# Shaping a minibinder for a TROVE domain-containing protein

The surface this binder covers combines helices bearing arginines and aromatic side chains, a short loop with an exposed isoleucine, and a proline-rich tail. It belongs to a TROVE domain-containing protein from Bacteroidales, and the sequence shown may be just one domain. Nothing here comes from experiment: all structures and binding outcomes are computed predictions.

Target sequence: MKNFGSTVSFTRERNADIMRVFRQKLAESQSIRMDDICRQVADSPSSRFWVSAERAAVVISAMEAGRALPCLTKMKQEMFNEIFKRYKQLRLIHPEESLLNLVAVIVNQPAPKFYFTPRTVREFVRRIRKGWYDRAQHSKPNLQNPADSPKNPYGPQ

Starting binder, with 89 residues and four helices: MLSKEELREIAVNHAKQLALAFLEAESYEEANERFYEKMEDLDRFLRKNFPGDEEKIRQFFSLAFEMKRRFLKGDDDLEGFFERFKEIV

Predicted complex (target, then binder):
Amino acid sequence: MKNFGSTVSFTRERNADIMRVFRQKLAESQSIRMDDICRQVADSPSSRFWVSAERAAVVISAMEAGRALPCLTKMKQEMFNEIFKRYKQLRLIHPEESLLNLVAVIVNQPAPKFYFTPRTVREFVRRIRKGWYDRAQHSKPNLQNPADSPKNPYGPQ
Amino acid sequence: MLSKEELREIAVNHAKQLALAFLEAESYEEANERFYEKMEDLDRFLRKNFPGDEEKIRQFFSLAFEMKRRFLKGDDDLEGFFERFKEIV
């Protein structure tokens, strides 16, 4: 069983990677079309494969044994096909190494894409930013409401 | 003297700069500060090009704050706002 701290760190690092690329694509764009920017993010290289080594090891083990893997989305299938390709190459170099250890190395390598749909990327970006604003509101609620700022010159009319 | 089409393009650019205040920032405090800086730019543009038209100016500010409120709730459909900014011109 994975400890709670590993799950939180994984999510934080993934979100940071998504936002890094999102800001990069936003800065390169002359038009703010969220669907287009999120599509560009989805097509961009990611800092790693955003899947746990343990889950990837289960899938790679099944693929090596020739077993079918039900219920994988097209994007997940593409991701595991790339991981499996790298696994076969790395196994040739390290024939005695455990499957889990080899997969752990691979999932921490740069990936060719995030393997999220553009819609999923957009949902991540929206959720990440809403989380930032909700935390700020709980810490400093007067800063998020213009009607609560007596120095706001552009308040509602 | 700017044509209506030129004014519409500039108004859309102001709307984009307001949206970028939230999209580029790394915190609410930064986003909010940048938003009000861009509101000052918008105010100057409106007073220069629509002097004395207080209803039009009010419509622009009302729309800008509507965009901010929806963005704070996670709504990021900005294309509709850009068209609405253009239509006020």
């Amino acid at each position: 069983m994975k400890n709670f701290g590993s799950t939180v760190s994984f999510t934080r690092e993934r979100n940071a990677d998504i936002m890094r690329v999102f800001r990069q694509k936003l800065a390169e764009s002359q038009s703010i079309r969220m669907d287009d920017i999120c599509r560009q993010v989805a097509d961009s290289p990611s800092s790693r494969f955003w899947v746990s080594a343990e889950r990837a090891a289960v899938v790679i083990s099944a693929m090596e044994a020739g077993r079918a893997l039900p219920c994988l989305t097209k994007m997940k299938q593409e991701m595991f096909n790339e991981i499996f390709k790298r696994y076969k190459q790395l196994r040739l170099i390290h024939p005695e190494e455990s499957l889990l250890n080899l997969v752990a190395v691979i999932v921490n390598q740069p990936a060719p894409k995030f393997y999220f749909t553009p819609r999923t990327v957009r949902e991540f970006v929206r959720r990440i930013r809403k989380g930032w604003y909700d935390r700020a509101q709980h810490s400093k609620p007067n800063l998020q409401n213009p009607a609560d700022s007596p120095k706001n010159p552009y308040g509602p009319q | 003297m700017l044509s209506k089409e030129e004014l519409r393009e500039i108004a859309v650019n102001h709307a984009k700069q307001l949206a970028l205040a939230f999209l580029e920032a790394e915190s609410y405090e930064e986003a909010n500060e940048r938003f009000y800086e861009k509101m000052e730019d918008l105010d100057r543009f409106l007073r220069k090009n629509f002097p004395g038209d207080e209803e039009k100016i009010r419509q622009f500010f009302s729309l800008a704050f509507e965009m901010k409120r929806r963005f704070l709730k996670g709504d990021d459909d900005l294309e509709g706002f850009f068209e609405r900014f253009k239509e006020i011109v």

Each trial makes one or more swaps in the incumbent, the best binder so far, and is judged against it.

## 1. Are F22->L and E33->K predicted to help or hurt?

They help. In the binder's first helix, F22 makes a backbone hydrogen bond to target R129, whereas L22 has no lasting contact. Position 33, in the second helix, has none before or after. Binder D77 gains a salt bridge to target R122, but other contacts disappear, leaving the improvement largely unexplained. Both swaps carry forward.

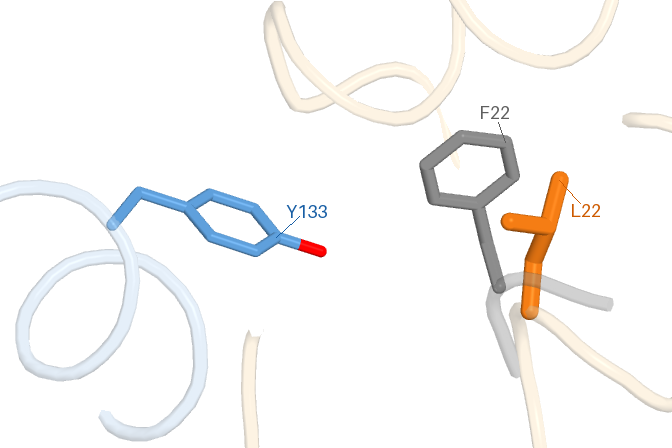
F22->L near target Y133, with the old side chain gray, the new one orange and target residues blue. Dashes in these pictures mark polar contacts in a single prediction; a bond that most other predictions lack is treated as absent in the text.

## 2. What is the predicted effect of F71->D and E79->K on binding?

Negative. F71, in the third helix, lies against target R129 and Y133; aspartate replaces that packing with a salt bridge and a hydrogen bond. E79, in the fourth helix, rests against target I32 and R33, while lysine brings positive charge close to that arginine. The pose shifts. Repulsion or lost aromatic packing could be responsible, and neither swap is kept.

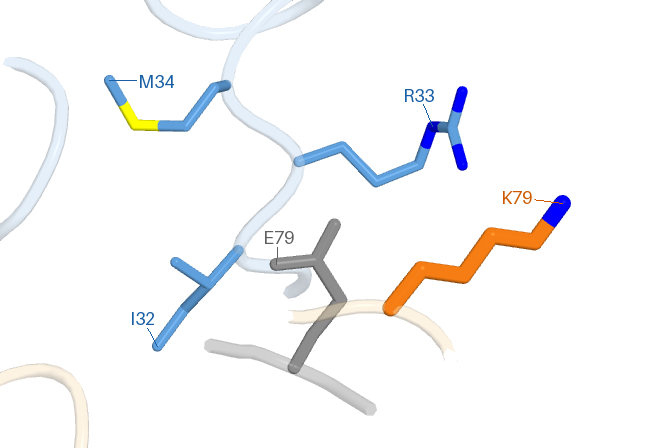
E79->K with target I32, R33 and M34.

## 3. Is predicted binding worse or better with A31->V and S62->N?

Better. Neither original residue holds a steady contact. Valine in the second helix now reaches target Y133, and asparagine in the third hydrogen-bonds to target N152. Each slightly larger side chain seems to bridge a gap with suitable chemistry, though their contributions cannot be separated. Both join the incumbent.

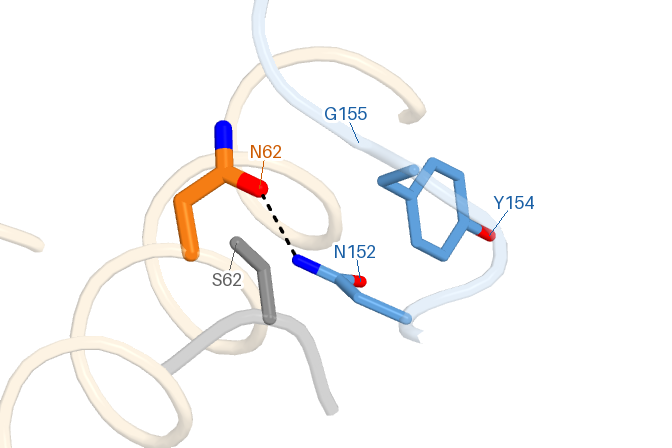
S62->N with target N152, Y154 and G155.

## 4. Should E26->D and Y28->T help or hurt in the model?

They hurt. In the loop after the first helix, the shorter acid stays against target R23 and W132 and adds a backbone hydrogen bond to W132, but loses the R23 salt bridge. Threonine, starting the second helix, keeps the tyrosine's contacts with target Y133 and A136 but misses Q144. Reduced reach may be the cost, and both are dropped.

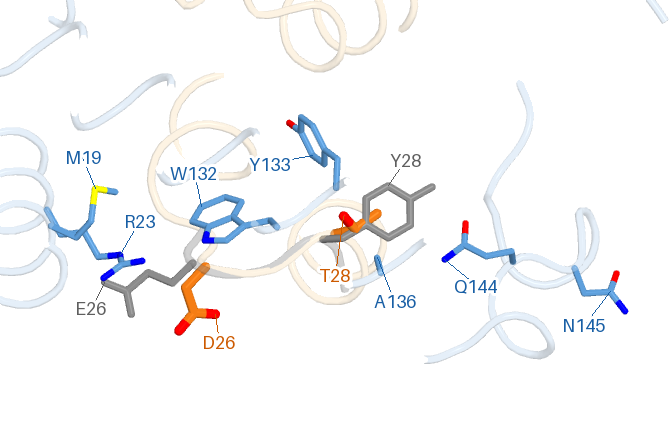
Y28->T and E26->D with target R23, W132, Y133, A136 and Q144.

## 5. What is the computed effect of K16->L?

Neutral. This first-helix lysine hydrogen-bonds to the backbone of target Q30 and leans on I32. Leucine cannot make that bond and only grazes both residues. Binder A19 now meets target I32, perhaps offsetting the loss. The incumbent keeps its lysine.

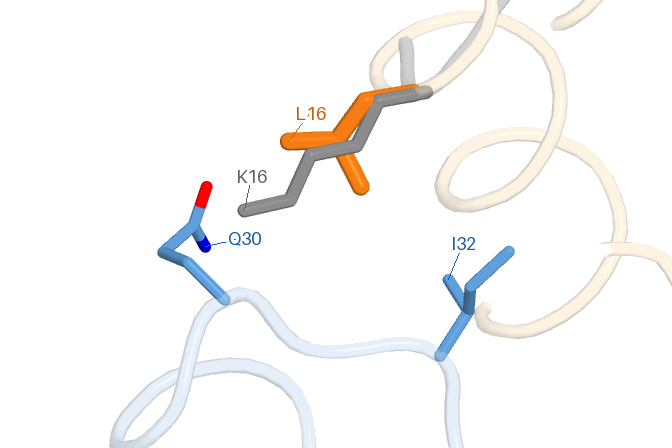
K16->L with target Q30 and I32.

## 6. Is binding expected to be worse or better with I57->F and D76->K?

Far worse, and the model cannot place the binder reliably. In the incumbent, I57 in the third helix touches target Y154, while D76 in the last loop sits against target M34 and forms salt bridges with R122 and R126. Lysine would probably repel those arginines, though the bulkier phenylalanine may also interfere. Both are discarded.

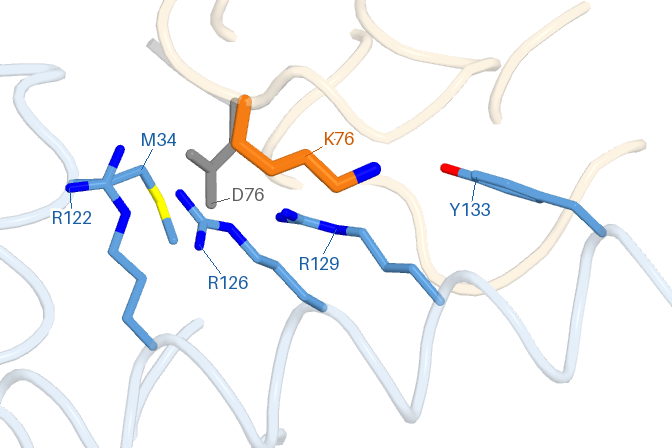
D76->K, laid onto the incumbent's pose, with target M34, R122, R126 and R129.

## 7. Does K16->H help or hurt predicted binding?

It helps. Histidine preserves the lysine's hydrogen bond to the target Q30 backbone and its contact with I32. Nearby, binder A19 settles against target I32 and binder L20 against Q30. A compact ring that can still donate a hydrogen bond may let the first helix fit this loop more closely, a combination leucine cannot offer. H16 carries forward.

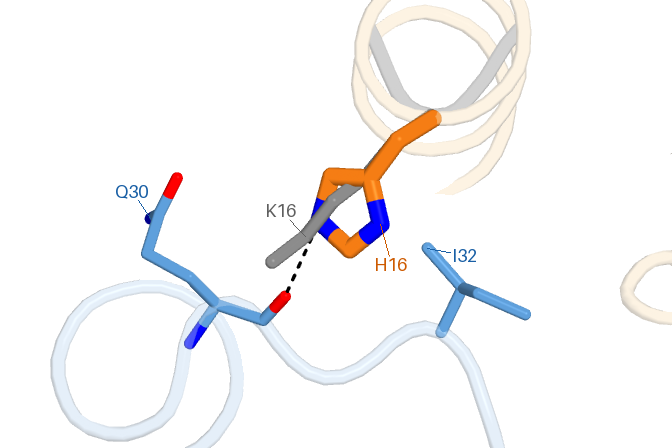
K16->H with target Q30 and I32.

## 8. What effect is L78->I predicted to have?

Strongly negative. Leucine in the binder's last loop only brushes target I32, while isoleucine presses against both I32 and M34. However, binder A19 and L20 lose their contacts with target I32 and Q30 respectively, and binder L23 loses its backbone hydrogen bond to target R129. Branching closer to the backbone may nudge the first helix out of place. L78 stays.

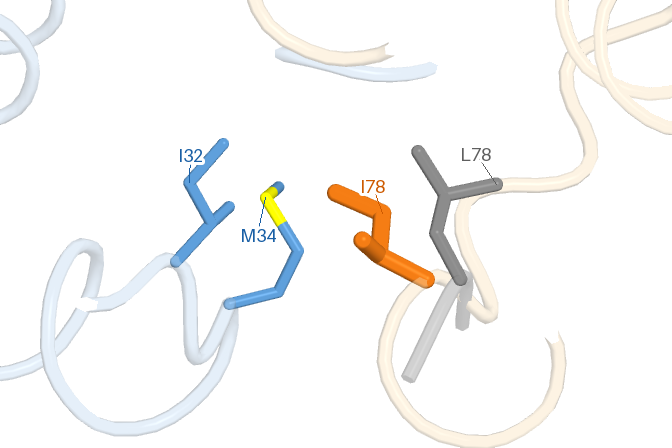
L78->I with target I32 and M34.

## 9. Is modelled binding worse or better with S27->V and Y28->M?

Worse. Valine in the first loop turns a glancing contact with target W132 into a fuller one. Methionine lies against target Y133, where the tyrosine meets A136, and binder L23 loses touch with target M34. Both losing pairs that alter Y28 remove its ring, which hints that it matters without isolating it. The incumbent stands.

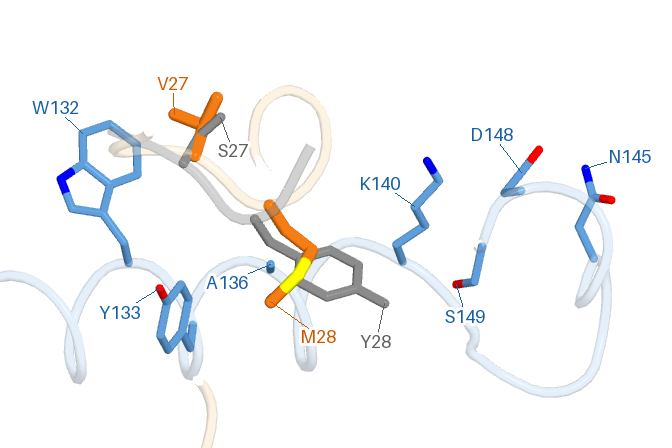
Y28->M and S27->V with target W132, Y133 and A136.

## 10. Are N32->E and F61->R expected to help or hurt?

Neither. N32, in the second helix, rests on target S149, while glutamate just skims N152. F61, in the third, covers target P153 and Y154, while arginine finds no lasting partner. Binder Y36, I57 and R58 also lose contacts with the tail. The contacts do not explain why so much loss is tolerated. Neither swap is adopted.

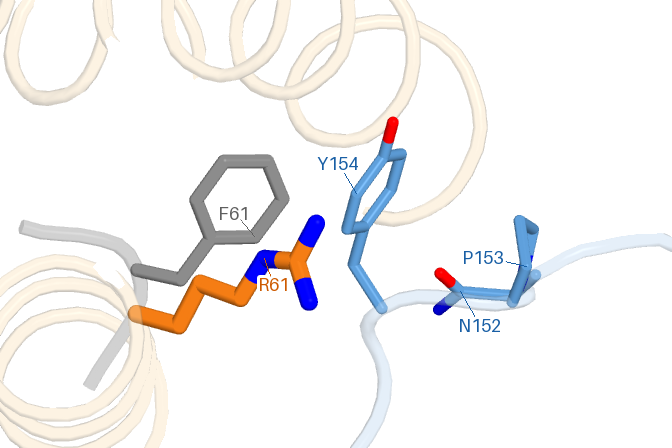
F61->R with target N152, P153 and Y154.

## 11. What do A25->V and E54->Y do to predicted binding?

The effect is strongly negative. Like alanine, valine in the first loop makes only slight contact, grazing target R23 as well as W132. In the third helix, tyrosine trades the glutamate's hydrogen bond to target Y154 for packing. Binder H16, A19 and L20 all lose contacts with the target's Q30–I32 loop, so a disturbed first helix may be the larger problem. Both swaps are rejected.

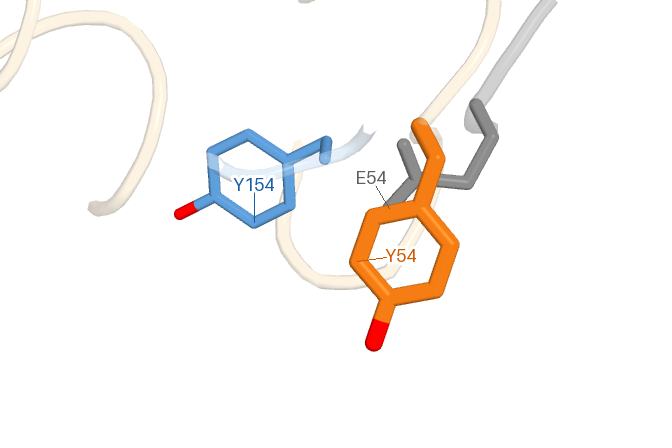
E54->Y with target Y154.

## 12. Is computed binding worse or better with H16->F and N32->Q?

Neither; it is about the same. Phenylalanine keeps the contact with target I32 but cannot hydrogen-bond to Q30, and the neighboring A19 and L20 contacts weaken. Glutamine moves from target S149 to P150, while binder Y28 gains a hydrogen bond to S149. Gains and losses may balance, so the Q30 bond does not look indispensable. The incumbent remains.

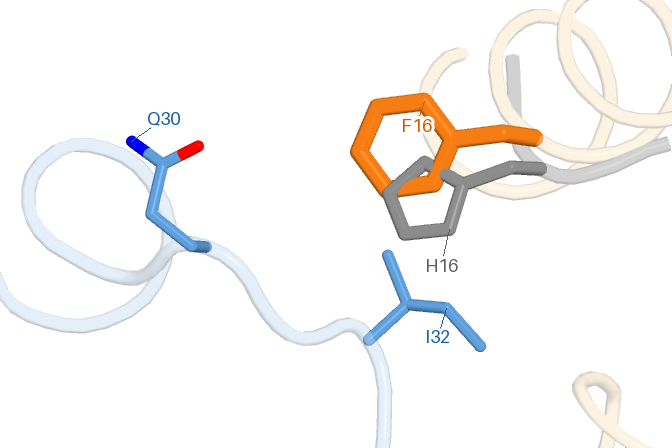
H16->F with target Q30 and I32.

## 13. Do A25->Q and N32->Q help or hurt in the prediction?

They hurt badly. Q25 only brushes target W132, as alanine does, and Q32 gives up the S149 contact without finding another. Binder H16, A19 and L20 again lose contacts with target Q30 and I32. Since N32->Q is tolerated in trial 12, suspicion falls on enlarging position 25, although that is never tested alone. Neither is kept.

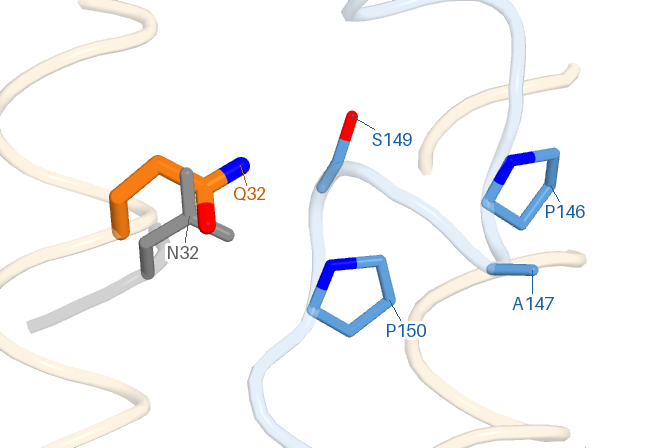
N32->Q with target P146, A147, S149 and P150.

## 14. What is the modelled effect of N62->M and D76->H?

Strongly negative. Methionine forfeits the hydrogen bond to target N152. Histidine stays against target M34 and hydrogen-bonds to R129, but the salt bridges to R122 and R126 vanish. The pose shifts, adding contacts with target Y154 while loosening the first helix's hold. Together with trial 6, this suggests that position 76 needs negative charge, though both trials include another swap. N62 and D76 stay.

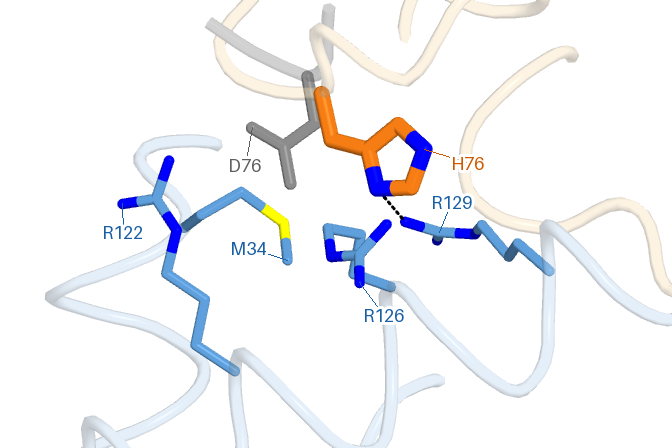
D76->H with target M34, R122, R126 and R129.

## 15. Is predicted binding worse or better with L23->Y and I57->V?

Far worse. Tyrosine in the first helix retains the leucine's contacts with target L26, I32 and M34 and its backbone hydrogen bond to R129. Valine still touches target Y154. These unchanged partners explain little, but binder A19, L20 and E24 each lose a contact, so the larger ring may be wedging the helix outward. Both are dropped.

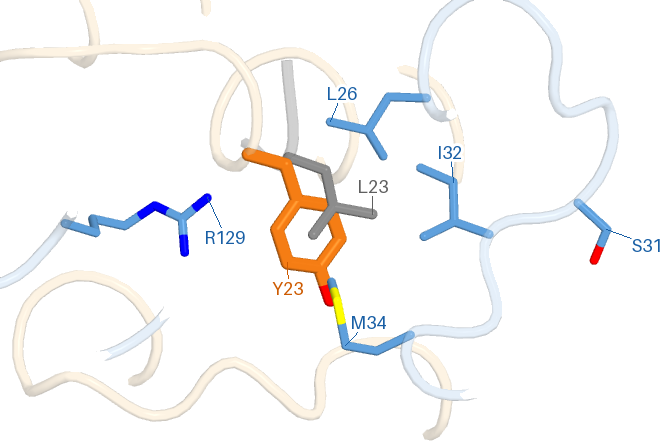
L23->Y with target L26, I32, M34 and R129.

## 16. Are S27->T and N32->M predicted to help or hurt?

They hurt. Threonine skims target W132 much as serine does, and methionine exchanges the asparagine's firm S149 contact for faint ones along target A147 to P150. Binder Y28 and E29 pick up contacts with target R135, including a salt bridge from E29. These apparently fail to make up for contacts lost between the first helix and target Q30 and I32. The incumbent is unchanged.

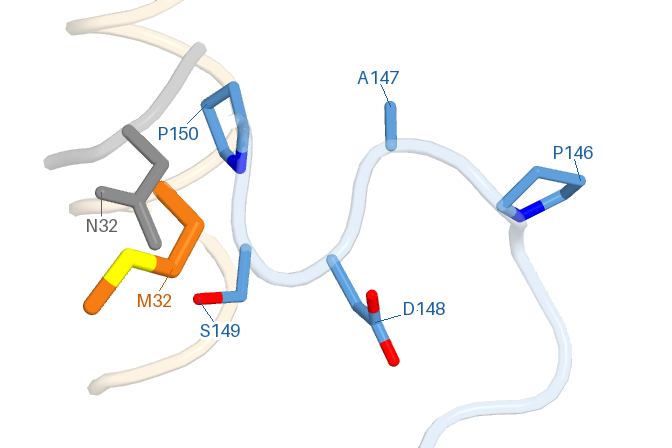
N32->M with target A147, D148, S149 and P150.

## 17. What is the expected effect of E26->D and F61->W?

Neutral. Aspartate keeps the contacts with target R23 and W132 and, unlike in trial 4, the R23 salt bridge, so the shorter acid can reach. Tryptophan covers target P153 and Y154 as phenylalanine does and extends to N152, with no net benefit from the pair. Neither is adopted.

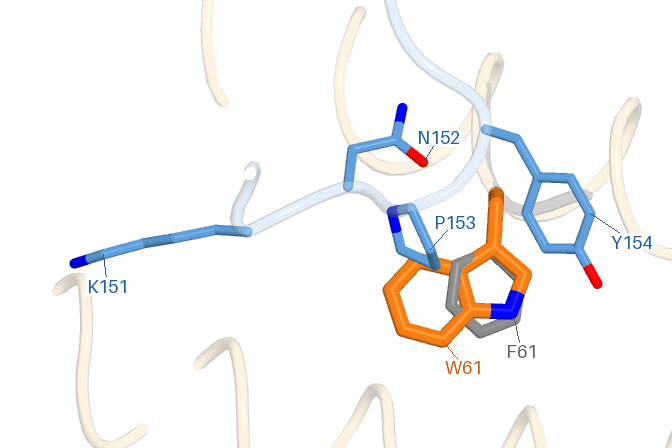
F61->W with target N152, P153 and Y154.

## What the target wants

The best design is the one from trial 7, carrying K16->H, F22->L, A31->V, E33->K and S62->N. It is predicted to bind far better than the starting design, with a confidently modelled interface.

Final binder: MLSKEELREIAVNHAHQLALALLEAESYEEVNKRFYEKMEDLDRFLRKNFPGDEEKIRQFFNLAFEMKRRFLKGDDDLEGFFERFKEIV

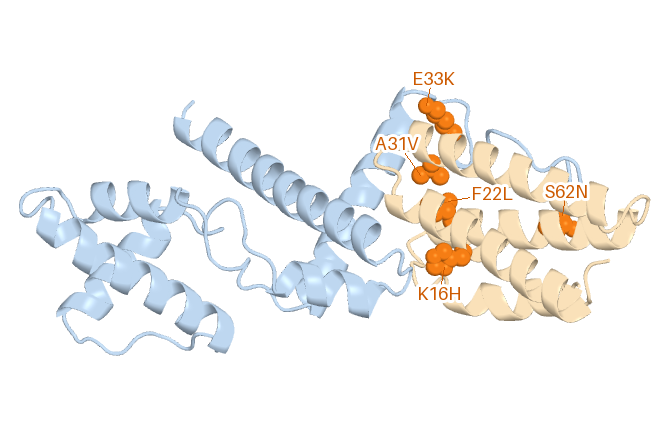
The whole final complex, with the target pale blue, the binder pale orange and side chains that differ from the start as orange spheres.

The predictions favor a first helix seated closely against target L26, Q30, I32 and M34. Binder A19, L20 and L23 supply small or medium nonpolar side chains, and histidine does best among the residues tried at 16. Many losing variants loosen this region.

They also favor acids facing the target's arginines: binder D76 toward R122 and R126, E79 toward R33, and E26 toward R23. Nonpolar V31 and L72 meet target Y133, while the rings of binder F71 and Y28 meet target R129 and A136. Along the tail, the favored design uses hydrogen bonds from binder N62 to target N152 and from binder R47 and E54 to target Y154, with I57 alongside. Binder positions 32 and 61 appear more forgiving.

The predictions argue against isoleucine at 78 and, less certainly because the swaps come in pairs, against positive charge at 76 or 79, extra bulk at 23 or 25, and removing the ring at 28. A new contact seems worth little if it unsettles the first helix.